# Nanobody replacements against a Thiorhodovibrio anti-sigma factor antagonist

The target is an anti-sigma factor antagonist from Thiorhodovibrio, possibly a single domain of a larger protein.

Target sequence: MMPSNGQHLDRNTNSMDILVEKQSDALVFVIKGRLDGSTAPRLQEQLISQLAAAPVVILDCAALDYISSAGLRVLLLATKECKKAKRPFGICNLQNEVQEVFKMSGFSSIIGIFDSREQALEKLVPPA

The binder is a 112-residue nanobody (VHH), numbered sequentially along its chain and not by an antibody scheme.

Starting design: EVQLVESGGGLVQAGGSLRLSCVASGINVRDNLMAWYRQPPGNERDWVATIFEEFLLYADSVKGRFTVSRDNAKNTLYLQMNSLEPEDTATYYCWDLNAHIWGQGTLVTVSS

In silico complex, binder last:
């Protein structure tokens, strides 16, 4: 017998899921899993390609468990591009461990960070 | 073992300049996210500046006056401080994201 024991095939060790939702005039990227050197390029491609078309971009990080320097780099690029284009960009629902990385690296002084998606929408999406 | 050693502090008059150094061992400053912090007397440590690849980030209170840089061959992080004000008086520390460590700091005193 042999089922190969496929337990070492856990794809979630470095996996990340991205769900893109439209809410009001914002494009919300729901990030799940790990944002590291193996997953950051995928987020960069999806995020940067849509910044020019979206009036407001929000990252919902409620299910983001880990961020590395590669992930931080993607968020720095997005912040820079949105600032150049004068388009609001914000992040919400950071877990404590990830929020501490943002704080210690100085990101919390540069990026709009909100406790909830509702707060981010309220602050970043203009009233109709 | 990772160590960070700050130096270059001293007494300077308002309007003057200082250059702080942070010599690292056990890590490479080239590839790491590194930051300068300062702790004014009797206060908490405050973020000053971050260097990471081509990105340079500064606290609003120091923008235009301070510049963070590095010398990869000497494995050293620098903070050039110009147009110093008495409010810049603090012990300055460098910090590394991966190692989560601080040096002993270097005292900068700016007199009016």

The site on the target is mostly helical. One stretch supplies Ser69, Leu72, Arg73, Leu76, Leu77 and Lys80, and another supplies Val101, Lys103, Met104, Ser105, Phe107, Ser109 and Ile110. Tyr66, Ser68 and Gly106 lie in adjoining loops.

All structures and effects here are computed, not measured, and come from comparing predicted interfaces. Each mutant is built on and compared with the baseline, the best design up to that point. All replacements are in the binder.

## Phe55Met

Phe55Met, in CDR2, lowers predicted affinity. The binder's Phe55 lies against target Arg73, Leu76 and Leu77. Methionine keeps Leu76 but turns toward target Phe107 and Ile110, while the binder's Leu57 loses its own contact with Leu76. Small gains at binder positions 50, 52 and 53 do not compensate. A flat ring may cover this helix face better than a flexible chain, and Phe55 stays.

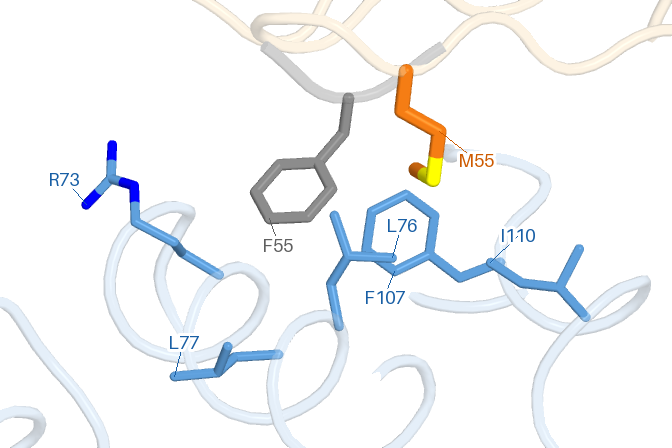
Phe55Met beside target Arg73, Leu76, Leu77, Phe107 and Ile110, with the old side chain in gray, the new one in orange and target residues in blue. Only one of the repeated predictions is pictured each time, with dashes for its possible hydrogen bonds; the text follows the consensus of the predictions, so the two can differ.

## Leu33Phe

With Leu33Phe in CDR1, computed binding goes down. Leucine rests on target Ser105, and phenylalanine additionally reaches target Leu72, Leu76 and Phe107. The wider contact does not explain the loss, though the ring may be too bulky to sit comfortably there. Leu33 is kept.

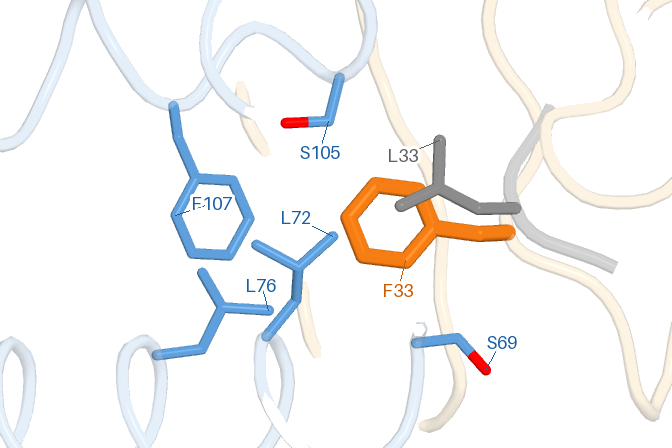
Leu33Phe with target Ser69, Leu72, Leu76, Ser105 and Phe107.

## Phe52Leu

The CDR2 mutant Phe52Leu comes out ahead in the prediction. Phenylalanine touches target Ser69 and Arg73, whereas leucine keeps these and also meets Leu72 and Leu76. The backbone of binder Leu33 gains a hydrogen bond to target Ser69, and binder Glu53 now packs against Arg73, although framework Trp47 leaves target Ser109. The smaller, branched side chain probably lets the loops settle closer to the helix. This mutant becomes the baseline.

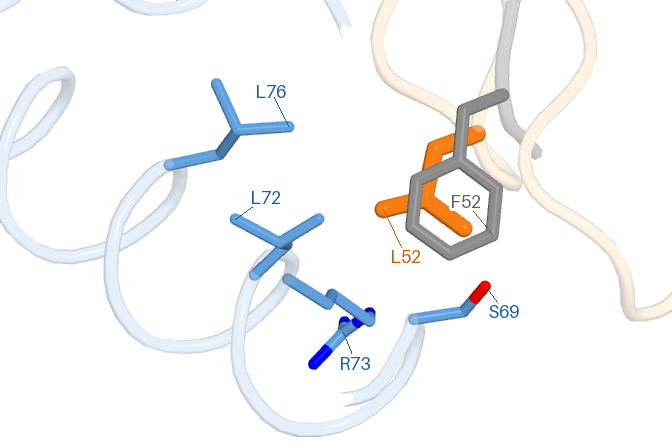
Phe52Leu with target Ser69, Leu72, Arg73 and Leu76.

## Trp95Leu

Trp95Leu, in CDR3, leaves predicted affinity about the same. Tryptophan lies against target Met104, which leucine hardly reaches. Binder Leu97 shifts from target Val101 onto Met104, and binder Trp47 gains packing and a backbone hydrogen bond at target Ser105. The binder also loses its Leu33 bond to Ser69 and its Leu52 contact with Leu76. Gains and losses appear to cancel, and Trp95 remains.

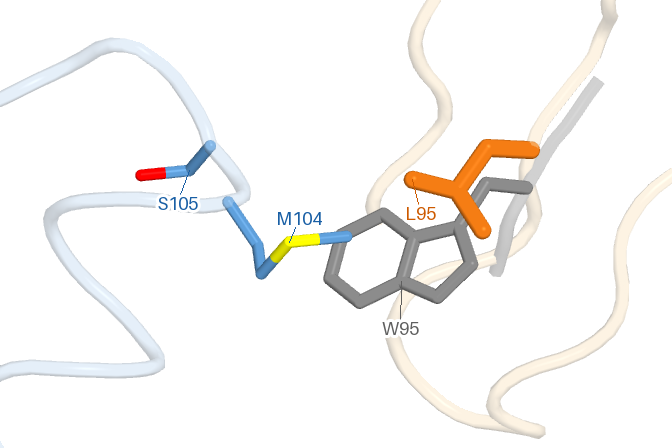
Trp95Leu with target Met104 and Ser105.

## Leu33Phe alongside Leu52

When Leu33Phe is made on the baseline carrying Leu52, predicted affinity falls sharply. The ring contacts target Ser69, Leu72, Ser105 and Phe107, but the backbone hydrogen bond from position 33 to Ser69 disappears. Binder Leu52 also loses target Leu76, while binder Trp47 picks up Ser105. The bulk seems to undo the closer fit that came with Leu52, which could explain the larger penalty this time. The baseline keeps Leu33.

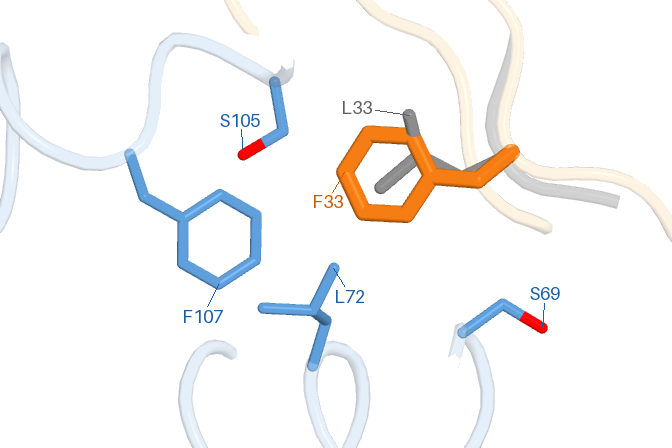
Leu33Phe with target Ser69, Leu72, Ser105 and Phe107.

## Glu54Trp

Predicted affinity is lower for Glu54Trp in CDR2. The glutamate forms a salt bridge with target Arg73, while tryptophan finds no lasting contact with the target. A charge pair is apparently traded for unused hydrophobic surface, and the replacement is dropped.

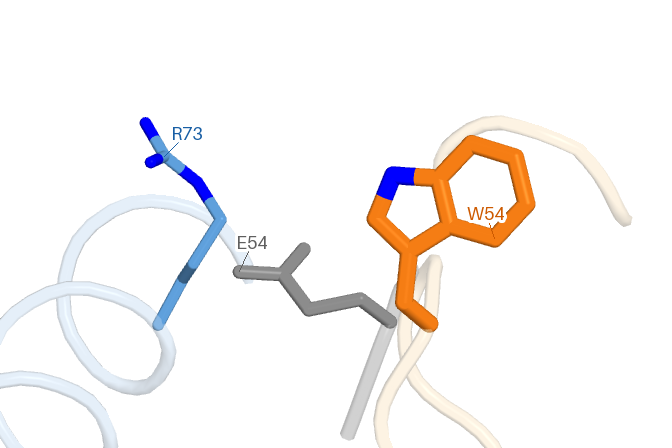
Glu54Trp with target Arg73.

## Glu53Asp/Leu97Asn

Glu53Asp/Leu97Asn comes out far behind in the prediction. In CDR2, aspartate preserves both the salt bridge and the packing that glutamate has with target Arg73. In CDR3, leucine packs against target Ser69 and Val101, whereas asparagine offers only a hydrogen bond to Ser69. Losing nonpolar cover on Val101 is a plausible cause, but the two replacements are not tested separately. Neither is carried forward.

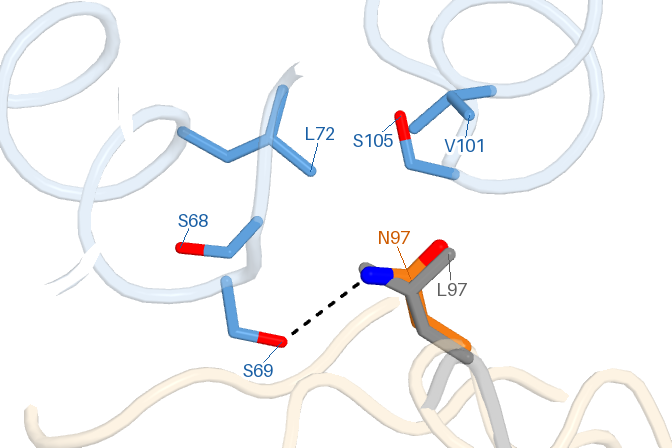
Leu97Asn with target Ser68, Ser69, Leu72, Val101 and Ser105.

## Glu54Phe

Computed binding goes down with Glu54Phe. Like tryptophan, phenylalanine gives up the salt bridge to target Arg73 and makes no stable contact in its place. This suggests that the position is useful for reaching a charge and has little to pack against. Glu54 stays.

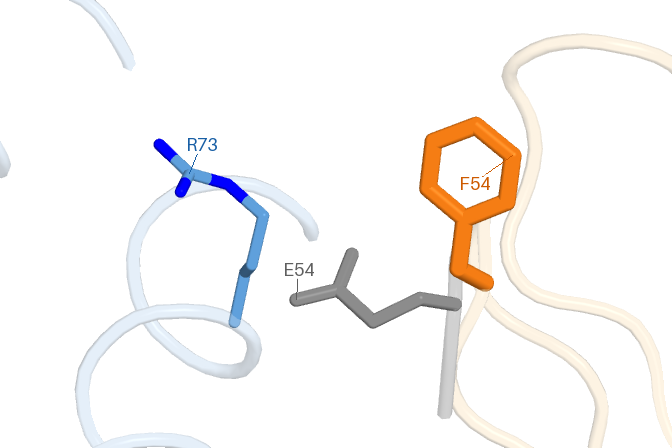
Glu54Phe with target Arg73.

## Phe55Tyr/Leu57Phe

The CDR2 pair Phe55Tyr/Leu57Phe makes little difference to computed binding. Tyr55 holds target Arg73 and Leu76 but loses Leu77 and Lys80, which Phe55 reaches in this baseline. Phe57 retains leucine's contacts with target Leu76, Phe107 and Ile110 and adds Gly106. The replacements may each be neutral or may offset one another, and the baseline is unchanged.

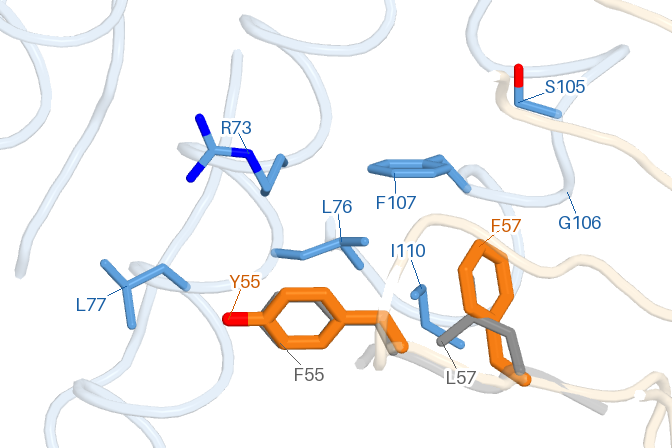
Phe55Tyr/Leu57Phe with target Arg73, Leu76, Leu77, Gly106, Phe107 and Ile110.

## Leu33His/Leu97Trp

For Leu33His/Leu97Trp, predicted affinity falls. His33 packs against and hydrogen bonds to target Ser69, but leucine's backbone bond and its contact with Ser105 are gone. Trp97 moves from target Ser69 and Val101 to Met104 and Ser105. Meanwhile binder Trp95 loses Met104, binder Leu52 loses Ser69, and binder Trp47 gains Ser105. The rings may be displacing their neighbours, although the cost cannot be assigned to either alone. Both leucines are retained.

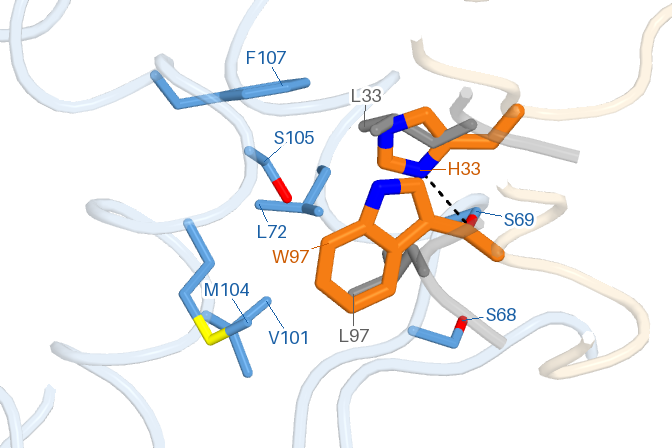
Leu33His/Leu97Trp with target Ser69, Val101, Met104 and Ser105.

## Glu53Val/Asn98Asp

Predicted affinity is much higher with Glu53Val/Asn98Asp. Val53 still packs against target Arg73 but cannot form glutamate's salt bridge. In CDR3, Asn98 already hydrogen bonds to target Ser69, and Asp98 adds packing and a bond to that residue's backbone. Binder Leu52 loses target Leu76.

A carboxylate is a good acceptor for both a serine hydroxyl and a backbone NH, so firmer anchoring at Ser69 is a plausible explanation. Valine may contribute too, since neither replacement is isolated. The salt bridge from position 53 is dispensable in this combination, which becomes the baseline.

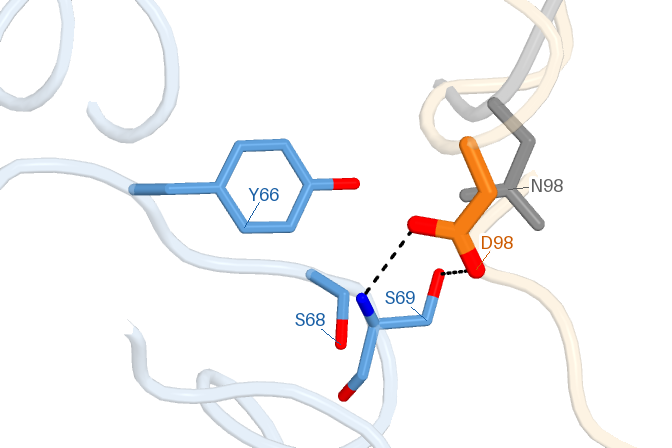
Asn98Asp with target Tyr66, Ser68 and Ser69.

## Asn32Asp

Predicted affinity rises with Asn32Asp in CDR1. Both side chains only graze target Ser69, so the contacts do not account for the gain. Longer-range electrostatics or an effect on loop shape is possible. Asp32 joins the baseline.

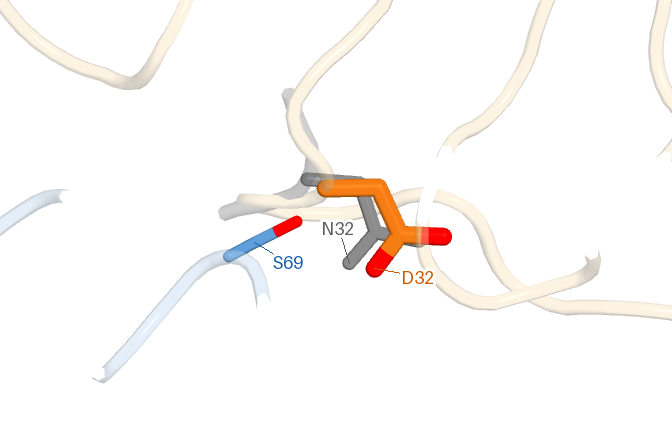
Asn32Asp with target Ser69.

## Asp31Glu

Asp31Glu, also in CDR1, comes out roughly level in the prediction. Either residue is at most in glancing contact with target Ser69. Lengthening a peripheral side chain while keeping its charge seems to matter little, and Asp31 remains.

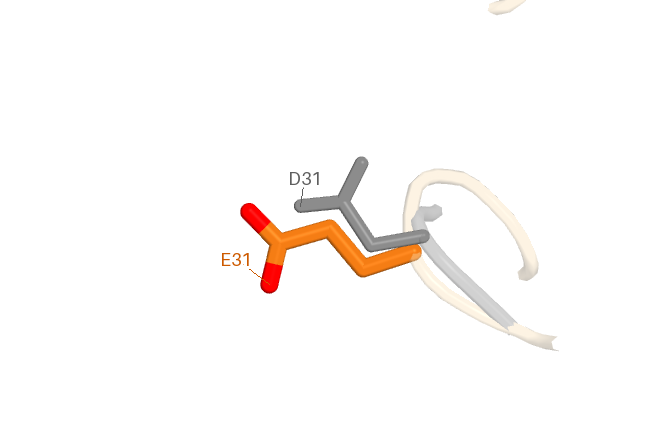
Asp31Glu, with no target residue close enough to be drawn.

## Asp32Asn/Glu54Asp

Asp32Asn/Glu54Asp has lower predicted affinity. Position 32 stays on the fringe of target Ser69. Asp54 keeps the negative charge but loses the salt bridge to target Arg73, probably because it is shorter than glutamate. Returning to Asn32 reverses an earlier gain and could explain the drop by itself, so the cost of Asp54 is uncertain. The baseline keeps Asp32 and Glu54.

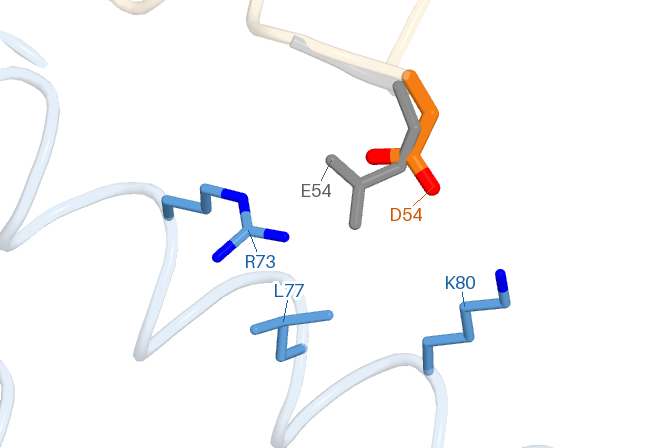
Glu54Asp with target Arg73, Leu77 and Lys80.

## Leu57Tyr

Computed binding is essentially unchanged by Leu57Tyr. In this baseline, leucine contacts target Gly106 and Phe107. Tyrosine keeps Phe107 and exchanges Gly106 for Leu76 and Ile110. This hydrophobic patch appears to accommodate a ring without rewarding it, so Leu57 stays.

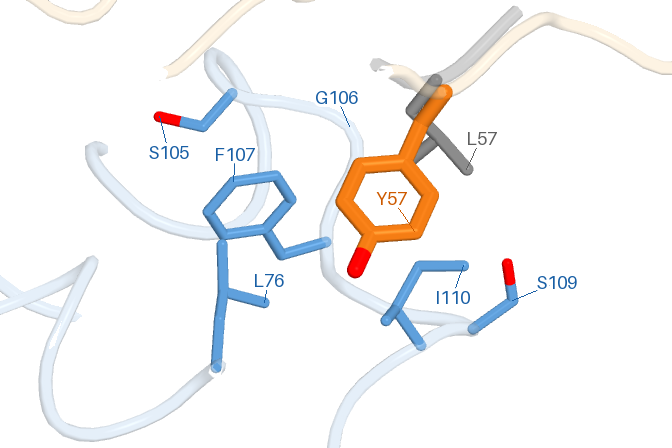
Leu57Tyr with target Leu76, Gly106, Phe107 and Ile110.

## Asp32Gln/Trp95His

With Asp32Gln/Trp95His, computed binding goes down steeply. Gln32 removes the charge and, like aspartate, only brushes target Ser69. His95 largely loses tryptophan's contact with target Met104, and binder Leu97 again moves from Val101 to Met104. Binder Leu52 loses Ser69, while binder Leu33 gains Leu72 and Trp47 bonds to the backbone of target Ser105.

Leucine at position 95 also gives up Met104 with little effect, so that loss alone is an unlikely explanation. Histidine's polarity, the removal of Asp32, or both may be responsible. Neither replacement is kept.

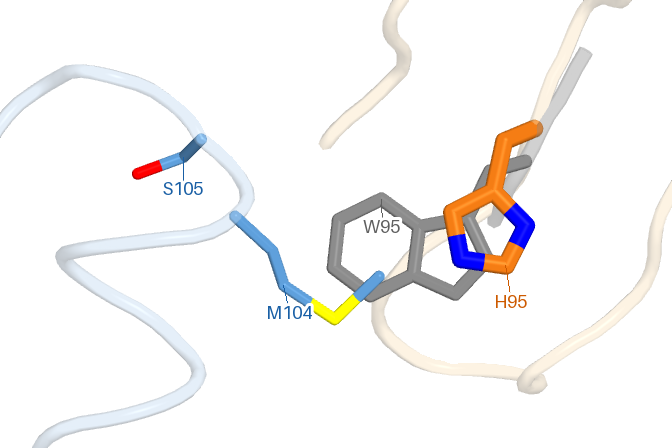
Trp95His with target Met104 and Ser105.

## The final design

The best design overall is Asn32Asp/Phe52Leu/Glu53Val/Asn98Asp. Its predicted affinity is much higher than that of the starting design, and its interface is modelled with confidence.

Final sequence: EVQLVESGGGLVQAGGSLRLSCVASGINVRDDLMAWYRQPPGNERDWVATILVEFLLYADSVKGRFTVSRDNAKNTLYLQMNSLEPEDTATYYCWDLDAHIWGQGTLVTVSS

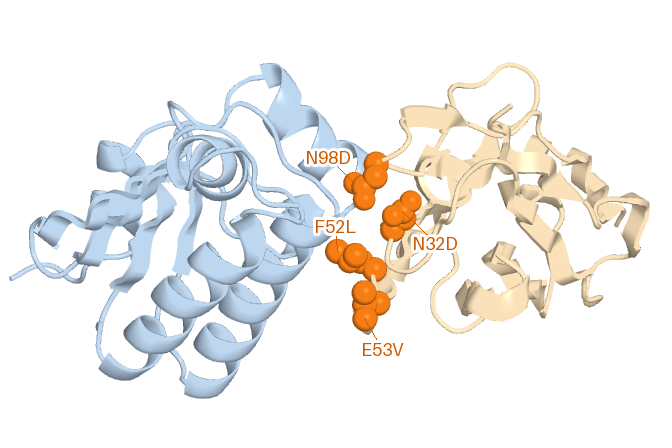
The final complex, with the target in pale blue, the binder in pale orange and the side chains that differ from the start as orange spheres.

## What this target wants from a binder

Around target Ser69, the predictions favor hydrogen bonds from binder Asp98 and the backbone of Leu33, with a compact Leu52 packed against the helix. At target Arg73, they favor the reach and charge of Glu54, while Val53 suffices for packing when paired with Asp98. Aspartate is also preferred at binder position 32, for reasons the contacts do not show.

Nonpolar side chains cover the rest. Binder Phe55 lies over target Leu76, Leu77 and Phe107, Leu57 meets Gly106 and Phe107, and Leu97 sits on Val101. Binder Tyr37, Trp95 and Trp102 surround target Met104, Trp47 rests on Ser105 and Gly106, and Tyr37 and Thr50 bond to the target backbone. Position 57 tolerates an aromatic ring, and position 95 tolerates leucine.

The predictions argue against phenylalanine at binder positions 33 and 52, aromatics at 54 and methionine at 55. Histidine at 33 or 95 and asparagine or tryptophan at 97 also merit caution, though they appear only in paired replacements. Overall, the modelled interface favors a close fit with well-placed acidic groups over added bulk.